The target is a DUF3127 domain-containing protein.

Target sequence: MSFEIKGKVLKILDEQTGASKNGEWKRKDFVIETAEAYPKKICFSLWNDKIKQLETEAVEIGDEVRVMFNVASREYNGKWYNDITAYQIDNITRKEQEKGGIISPQPENEIINFDILASEEQDDDLPF

Starting minibinder sequence: PNAEALASKAFEDVFEEFELTEKEQEELTDMFGEFMIKQAEEIIEEGESDEEAIIERLWEILWPYYNYFRMLKEEEEEEEQ

Predicted starting complex, target first:
């Protein structure tokens, strides 16, 4: 199941790397804040070639982006842990600047925020 | 506190929890072993001395990497069919 959400980039974390017999792996996380009455923070992970999207989309702190992502969860010692993996980033701020502002942004936050919160991937397995 | 031993314990918990084969255990350790040892060293440098707490943090760190490892293995299985 894949999802998308819009938000303002708050933080871009340092890249982590490692090597194996089959080559190098890379992971880079970033955080967005949703544009709702009570903003939520979401940390996404990018792996390997997907990290390049931060450069090709010219993503900077403060930009509004649309993130397409997947969620998976696993239990360990009675606790549930989540993994939120981004696979595509669209930089809305950069696109608007390139067009010279002809197309006015529309507020789209209400639908995306409630759909994400209503997602069923985690709520019946939280052992808190 | 031995960072290598603590990282090995976190891997052993993953091996048992998900019933990894010996080949999968070797592949996972090859991919992420050095990284996990560095994470254990950092936790010890922060001053944490409770080995169970360190192992639990290491497992929490390891889970997204294990999930990525499983995704790669799933792709291999599809190509073989």
């Amino acid at each position: 199941m894949s999802f998308e959400i819009k938000g303002k980039v708050l933080k871009i974390l340092d890249e982590q790397t490692g090597a194996s017999k089959n080559g190098e792996w890379k992971r880079k996380d970033f955080v967005i804040e949703t544009a709702e009455a009570y903003p939520k923070k979401i940390c996404f992970s990018l792996w390997n070639d997907k990290i390049k999207q931060l450069e090709t989309e010219a993503v900077e702190i403060g930009d509004e982006v649309r993130v397409m992502f997947n969620v998976a969860s696993r239990e360990y010692n009675g606790k549930w842990y989540n993994d939120i993996t981004a696979y595509q980033i669209d930089n809305i701020t950069r696109k608007e600047q390139e067009k010279g502002g002809i197309i006015s942004p529309q507020p789209e936050n209400e639908i995306i925020n409630f759909d994400i919160l209503a997602s069923e991937e985690q709520d019946d397995d939280l052992p808190f | 506190p031995n960072a290598e031993a603590l990282a090995s314990k976190a891997f052993e918990d993953v091996f048992e929890e998900f019933e990894l084969t010996e080949k999968e255990q070797e592949e996972l350790t090859d991919m992420f072993g050095e990284f996990m040892i560095k994470q254990a060293e950092e936790i010890i440098e922060e001053g944490e001395s409770d080995e169970e707490a360190i192992i639990e943090r290491l497992w929490e760190i390891l889970w997204p990497y294990y999930n990525y490892f499983r995704m790669l293995k799933e792709e291999e299985e599809e190509e073989e069919q």

Every structure and binding outcome here comes from computational prediction, not from measurement.

## Variant 1: Y68F

Problem: The starting design has no reliable placement on the target, so the contacts of its Y68, in helix 3, are unknown. Does Y68F cost us anything in binding?

Solution: No, predicted binding holds about level. F68 rests against target W47 and N48, but this brings no clear advantage, and we keep the starting design.

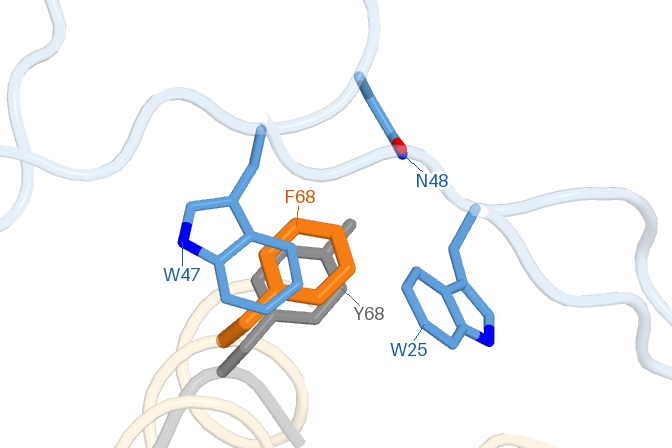
Y68F near target W25, W47 and N48, with the old side chain gray, the new one orange and target residues blue. In every panel, a dashed line is a polar contact in that particular model; the discussion ignores those that don't recur across predictions.

## Variant 2: W63Y and Y65R

Problem: Binder W63 and Y65, also in helix 3, likewise have no dependable contacts to go by. Would W63Y with Y65R disrupt binding?

Solution: No, the pair enhances predicted binding and gives the best design so far. Y63 hydrogen-bonds to the backbone of target S73 and lies against target S73, R74 and D83. R65 hydrogen-bonds to target Q16 and contacts target W47, despite the like charge of target R27 nearby. The hydrogen bonds may help fix the helix in place, though neither swap can be credited alone.

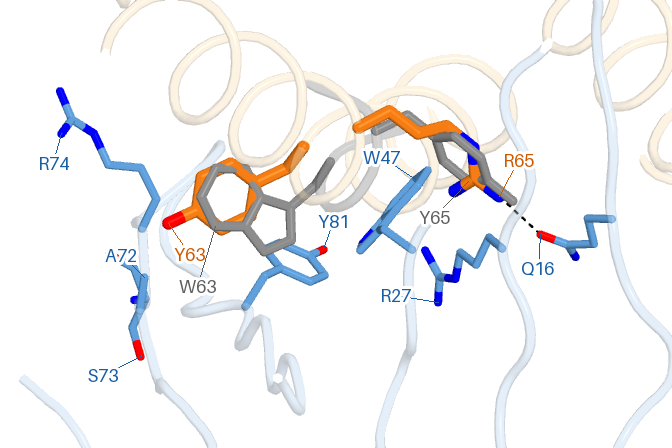
W63Y and Y65R among target Q16, R27, W47, S73 and R74.

## Variant 3: E17L and D30G

Problem: Binder E17, in helix 1, forms a salt bridge with target R74. D30, in helix 2, touches target S20 and K21 and hydrogen-bonds to the latter's backbone. Is the E17L and D30G variant a stronger binder?

Solution: No, it is predicted to be far weaker, with no reliable placement. Leucine cannot form the salt bridge, while glycine has no side chain to hydrogen-bond and may loosen the helix. Either could be responsible.

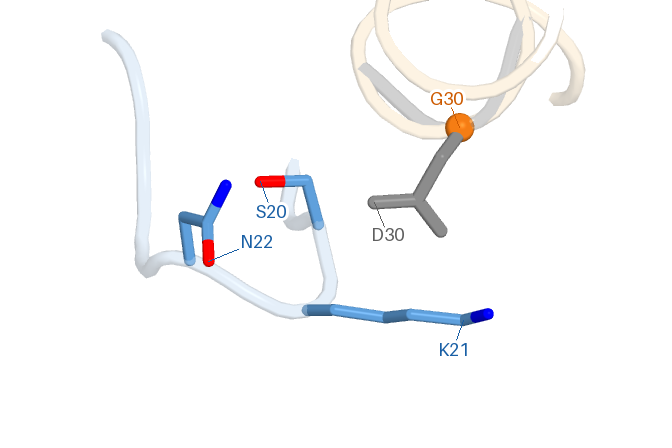
D30G laid onto the earlier design's pose, beside target S20, K21 and N22.

## Variant 4: Y68A

Problem: In the best design so far, Y68 leans on target W47 and N48 and hydrogen-bonds to the latter. Does Y68A impair binding?

Solution: Yes, modelled binding is severely impaired, and no convincing complex forms. Alanine's methyl group is probably too small to replace the ring against target W47.

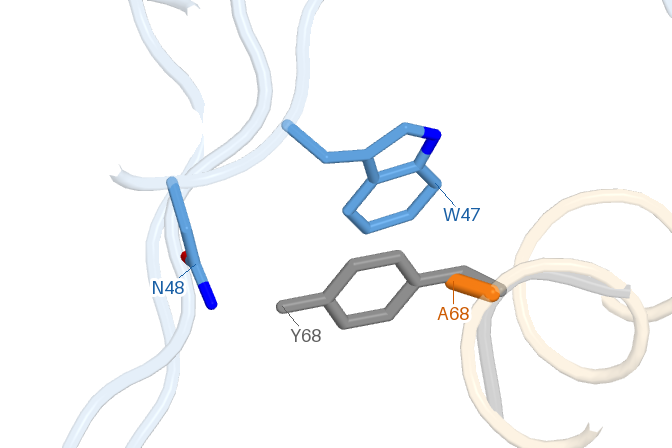
Y68A superimposed on the earlier design's pose, with target W47 and N48.

## Variant 5: E60W

Problem: Binder E60, in helix 3, lies against target Y81. Should E60W be avoided?

Solution: Yes, predicted binding drops sharply, and the binder's position becomes uncertain. Two aromatic rings can pack well together, but there may be too little room here for tryptophan.

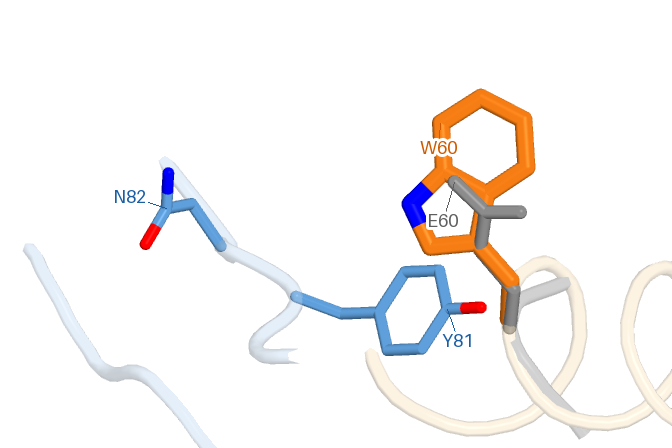
E60W beside target Y81 and N82.

## Variant 6: W59V

Problem: Binder W59, in helix 3, nestles against target R74, Y76 and Y81. Does W59V cost us any binding?

Solution: Yes, much of the predicted binding is lost, along with a trustworthy placement. A broad indole can span two tyrosines and an arginine, which short, branched valine presumably cannot.

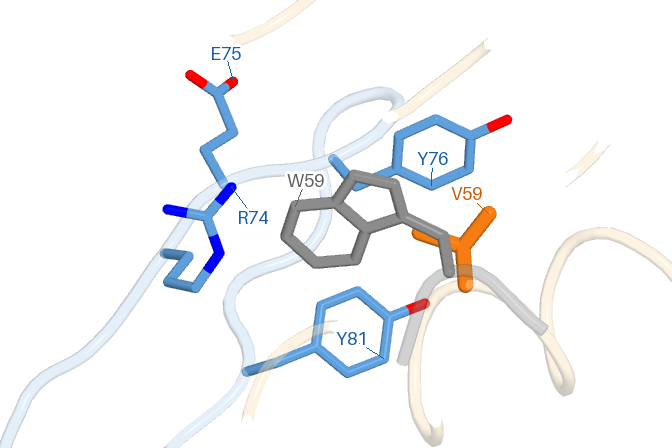
W59V with target R74, E75, Y76 and Y81.

## Variant 7: E17D and R65E

Problem: Binder E17 pairs with target R74, while R65 contacts target Q16 and W47 close to the positive target R27. Would E17D with R65E disrupt binding?

Solution: Yes, computed binding is badly disrupted, leaving no dependable complex. Glutamate might seem a better neighbor for target R27, but arginine's reach and hydrogen bonding may matter more. Shortening binder residue 17 could also break its salt bridge.

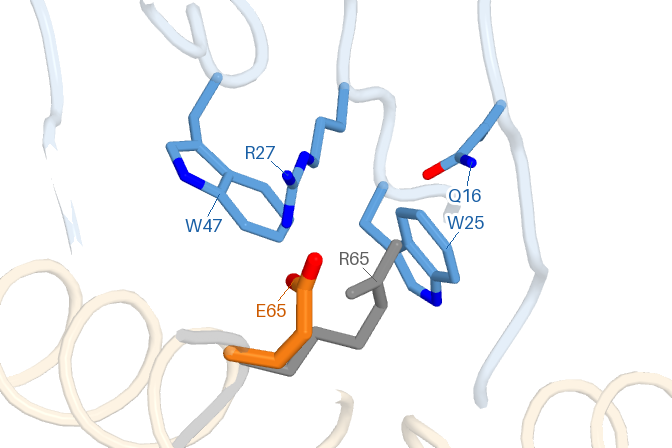
R65E laid onto the earlier design's pose, near target Q16, W25, R27 and W47.

## Variant 8: F32G and R65D

Problem: Binder F32, in helix 2, touches target W25 and W47. R65 shares the latter and hydrogen-bonds to target Q16. Do F32G and R65D make a stronger binder?

Solution: No, the variant is expected to bind far more weakly, and it finds no clear position. Both swaps probably strip packing from the target's tryptophans, so we cannot blame the charge reversal alone.

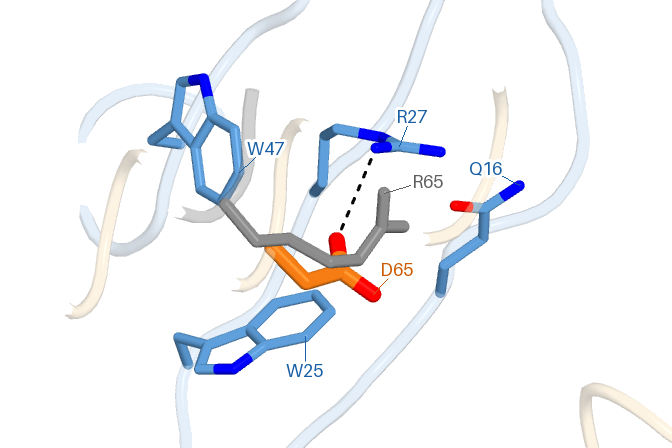
R65D with target Q16, W25, R27 and W47.

## Variant 9: E56D and Y68F

Problem: Binder E56, in helix 3, touches target Y76, hydrogen-bonds to target Y81 and forms a salt bridge with target K79. Y68 contacts target W47 and hydrogen-bonds to target N48. Does E56D with Y68F impair binding?

Solution: No, predicted binding improves, making this the best design so far. D56 stays against target Y76 and trades its other contacts for a hydrogen bond to target N77. F68 still meets target W47 and N48, suggesting that the hydroxyl is dispensable. Y68F alone is neutral in the starting design, but that different background cannot settle which swap helps here.

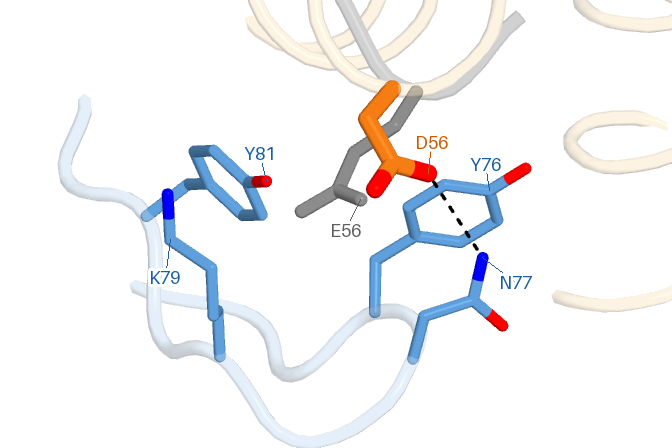
E56D among target Y76, N77, K79 and Y81.

## Variant 10: Y63R and F68L

Problem: Binder Y63 hydrogen-bonds to the backbone of target S73 and touches target R74, Y81 and D83. F68 covers target W47 and N48. Should Y63R with F68L be avoided?

Solution: Yes, modelled binding falls steeply, with no credible placement. Both aromatic rings are gone, and the new arginine may be repelled by target R74.

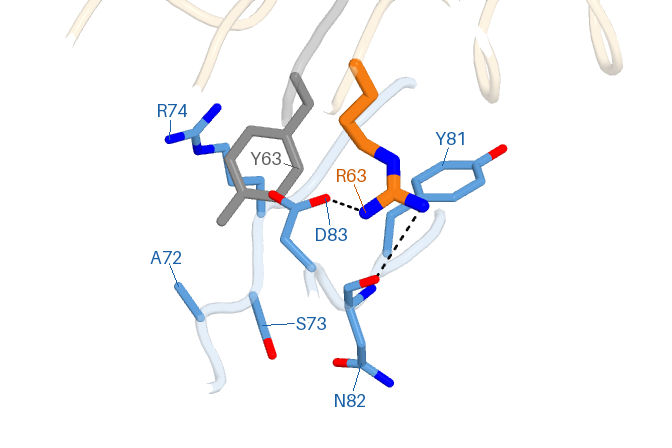
Y63R near target S73, R74, Y81 and D83.

## Variant 11: M31L and P64H

Problem: Binder M31, in helix 2, meets target W25 through packing and a backbone hydrogen bond. P64, in helix 3, touches target D83. Do M31L and P64H cost us anything?

Solution: Yes, a great deal of predicted binding. L31 keeps the backbone bond but loses the packing, while H64 retains target D83 and adds a hydrogen bond to the backbone of target N82. Flexible methionine may fit the tryptophan better, or replacing proline may reshape helix 3.

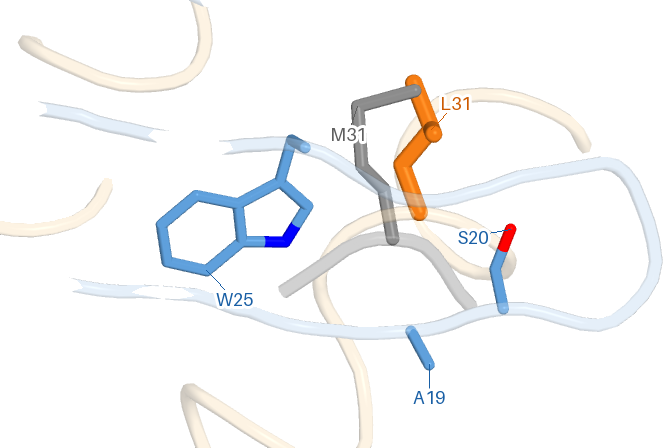
M31L beside target A19, S20 and W25.

## Variant 12: E60G

Problem: Binder E60 still rests on target Y81. Would E60G disrupt binding?

Solution: No, it enhances predicted binding and becomes the best design so far. G60 only grazes target Y81, but binder D56 gains a backbone hydrogen bond to that residue. Removing the side chain plausibly lets the helix settle closer, which also fits the poor result with tryptophan.

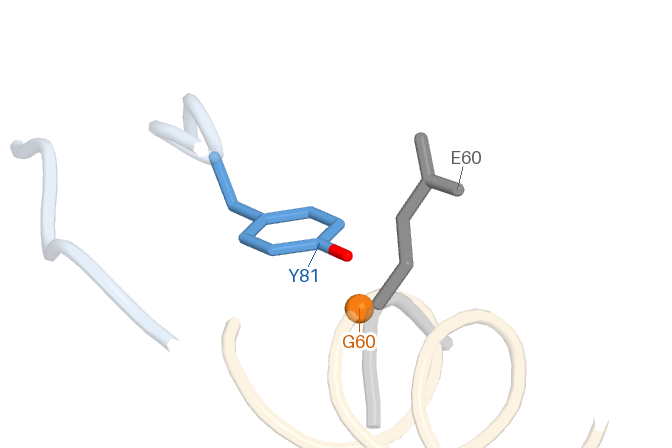
E60G next to target Y81.

## Variant 13: E17Q, F18M and F35Y

Problem: In binder helix 1, E17 and F18 both touch target R74, with E17 forming a salt bridge. F35, in helix 2, contacts target Q16 and W25. Is the variant with E17Q, F18M and F35Y a stronger binder?

Solution: Yes, it is predicted to be stronger, and all three swaps are carried forward. Q17 makes a backbone hydrogen bond to target R74 and also bonds to the backbone of target E75. Both Q17 and M18 lie against target R74. Y35 keeps target W25 and hydrogen-bonds to target Q16. The added bonds may outweigh the lost salt bridge, though each swap's share is unknown.

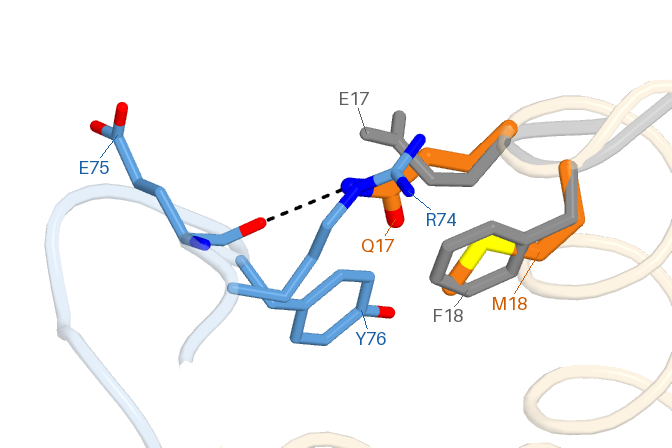
E17Q and F18M with target R74, E75 and Y76.

## Variant 14: T29V and W59F

Problem: Binder T29, in helix 2, has no consistent target contact, whereas W59 spans target R74, Y76 and Y81. Does T29V with W59F impair binding?

Solution: Yes, computed binding is greatly impaired, and the placement becomes unreliable. The smaller ring may fill its site less well, and valine might disturb helix 2.

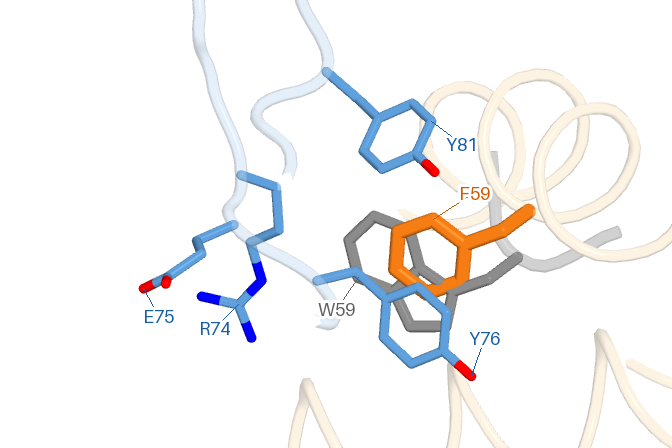
W59F beside target R74, E75, Y76 and Y81.

## Variant 15: E19G and W59F

Problem: Binder E19 sits in a loop with no lasting target contact, and W59 lies against target R74, Y76 and Y81. Should E19G with W59F be avoided?

Solution: Yes, predicted binding drops, though less drastically. F59 keeps all three partners. Binder Q17 exchanges packing on target R74 for a hydrogen bond, D56 gains a salt bridge with target K79, and Y63 reaches target A72. These contacts do not readily explain the decline.

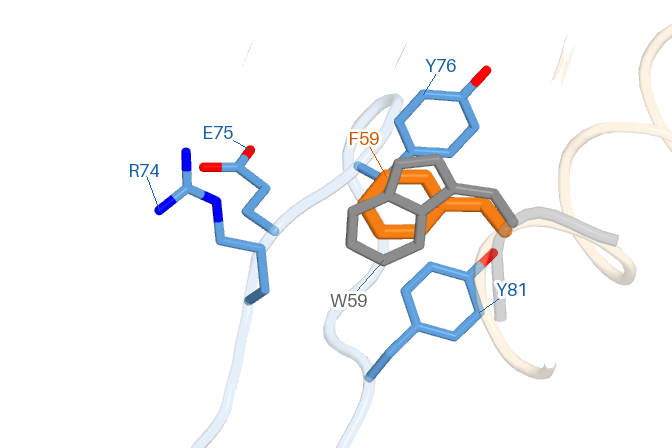
W59F in this variant, with target R74, E75, Y76 and Y81.

## Variant 16: I55V and W59F

Problem: Binder I55, in helix 3, just brushes target Y76, which W59 contacts along with target R74 and Y81. Does I55V with W59F cost us binding?

Solution: Yes, predicted binding weakens. V55 and F59 keep the same partners, and binder Y63 gains target A72. W59F never appears alone, but its presence in three weaker variants suggests that tryptophan's larger surface matters.

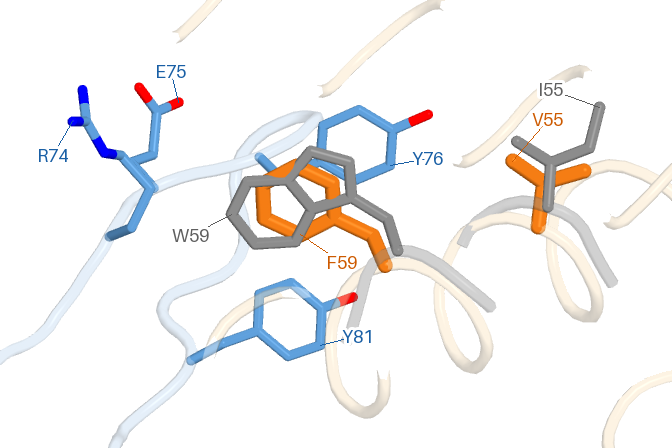
W59F and I55V near target R74, E75, Y76 and Y81.

## What this target wants from a binder

The best design overall is variant 13, predicted to bind far better than the start, with a confidently modelled interface. It carries E17Q, F18M, F35Y, E56D, E60G, W63Y, Y65R and Y68F.

Final sequence: PNAEALASKAFEDVFEQMELTEKEQEELTDMFGEYMIKQAEEIIEEGESDEEAIIDRLWGILYPRYNFFRMLKEEEEEEEQ

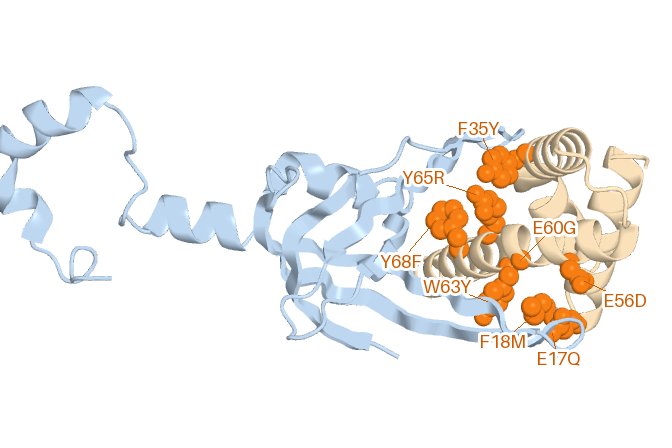
The whole final complex, with the target pale blue, the binder pale orange and side chains that differ from the start as orange spheres.

The predictions favor an aromatic face on binder helix 3: tryptophan at 59 against target R74, Y76 and Y81, tyrosine at 63 bonding to the backbone of target S73, and a ring at 68 against target W47 and N48. Between these anchors, glycine suits position 60. Binder D56, R65 and N67 add hydrogen bonds to target N77, Q16 and D83, respectively.

On helix 2, the favored design gathers M31, F32 and Y35 around target W25, while D30 bonds to the backbone of target K21. On helix 1, Q17 and M18 meet target R74, and D13 bonds to target Y76.

The predictions most directly argue against small side chains at binder positions 59 and 68 and a bulky one at 60. From combined swaps, and so less certainly, they also disfavor phenylalanine at 59, an acidic residue at 65, arginine at 63, glycine at 30 or 32, and M31L with P64H.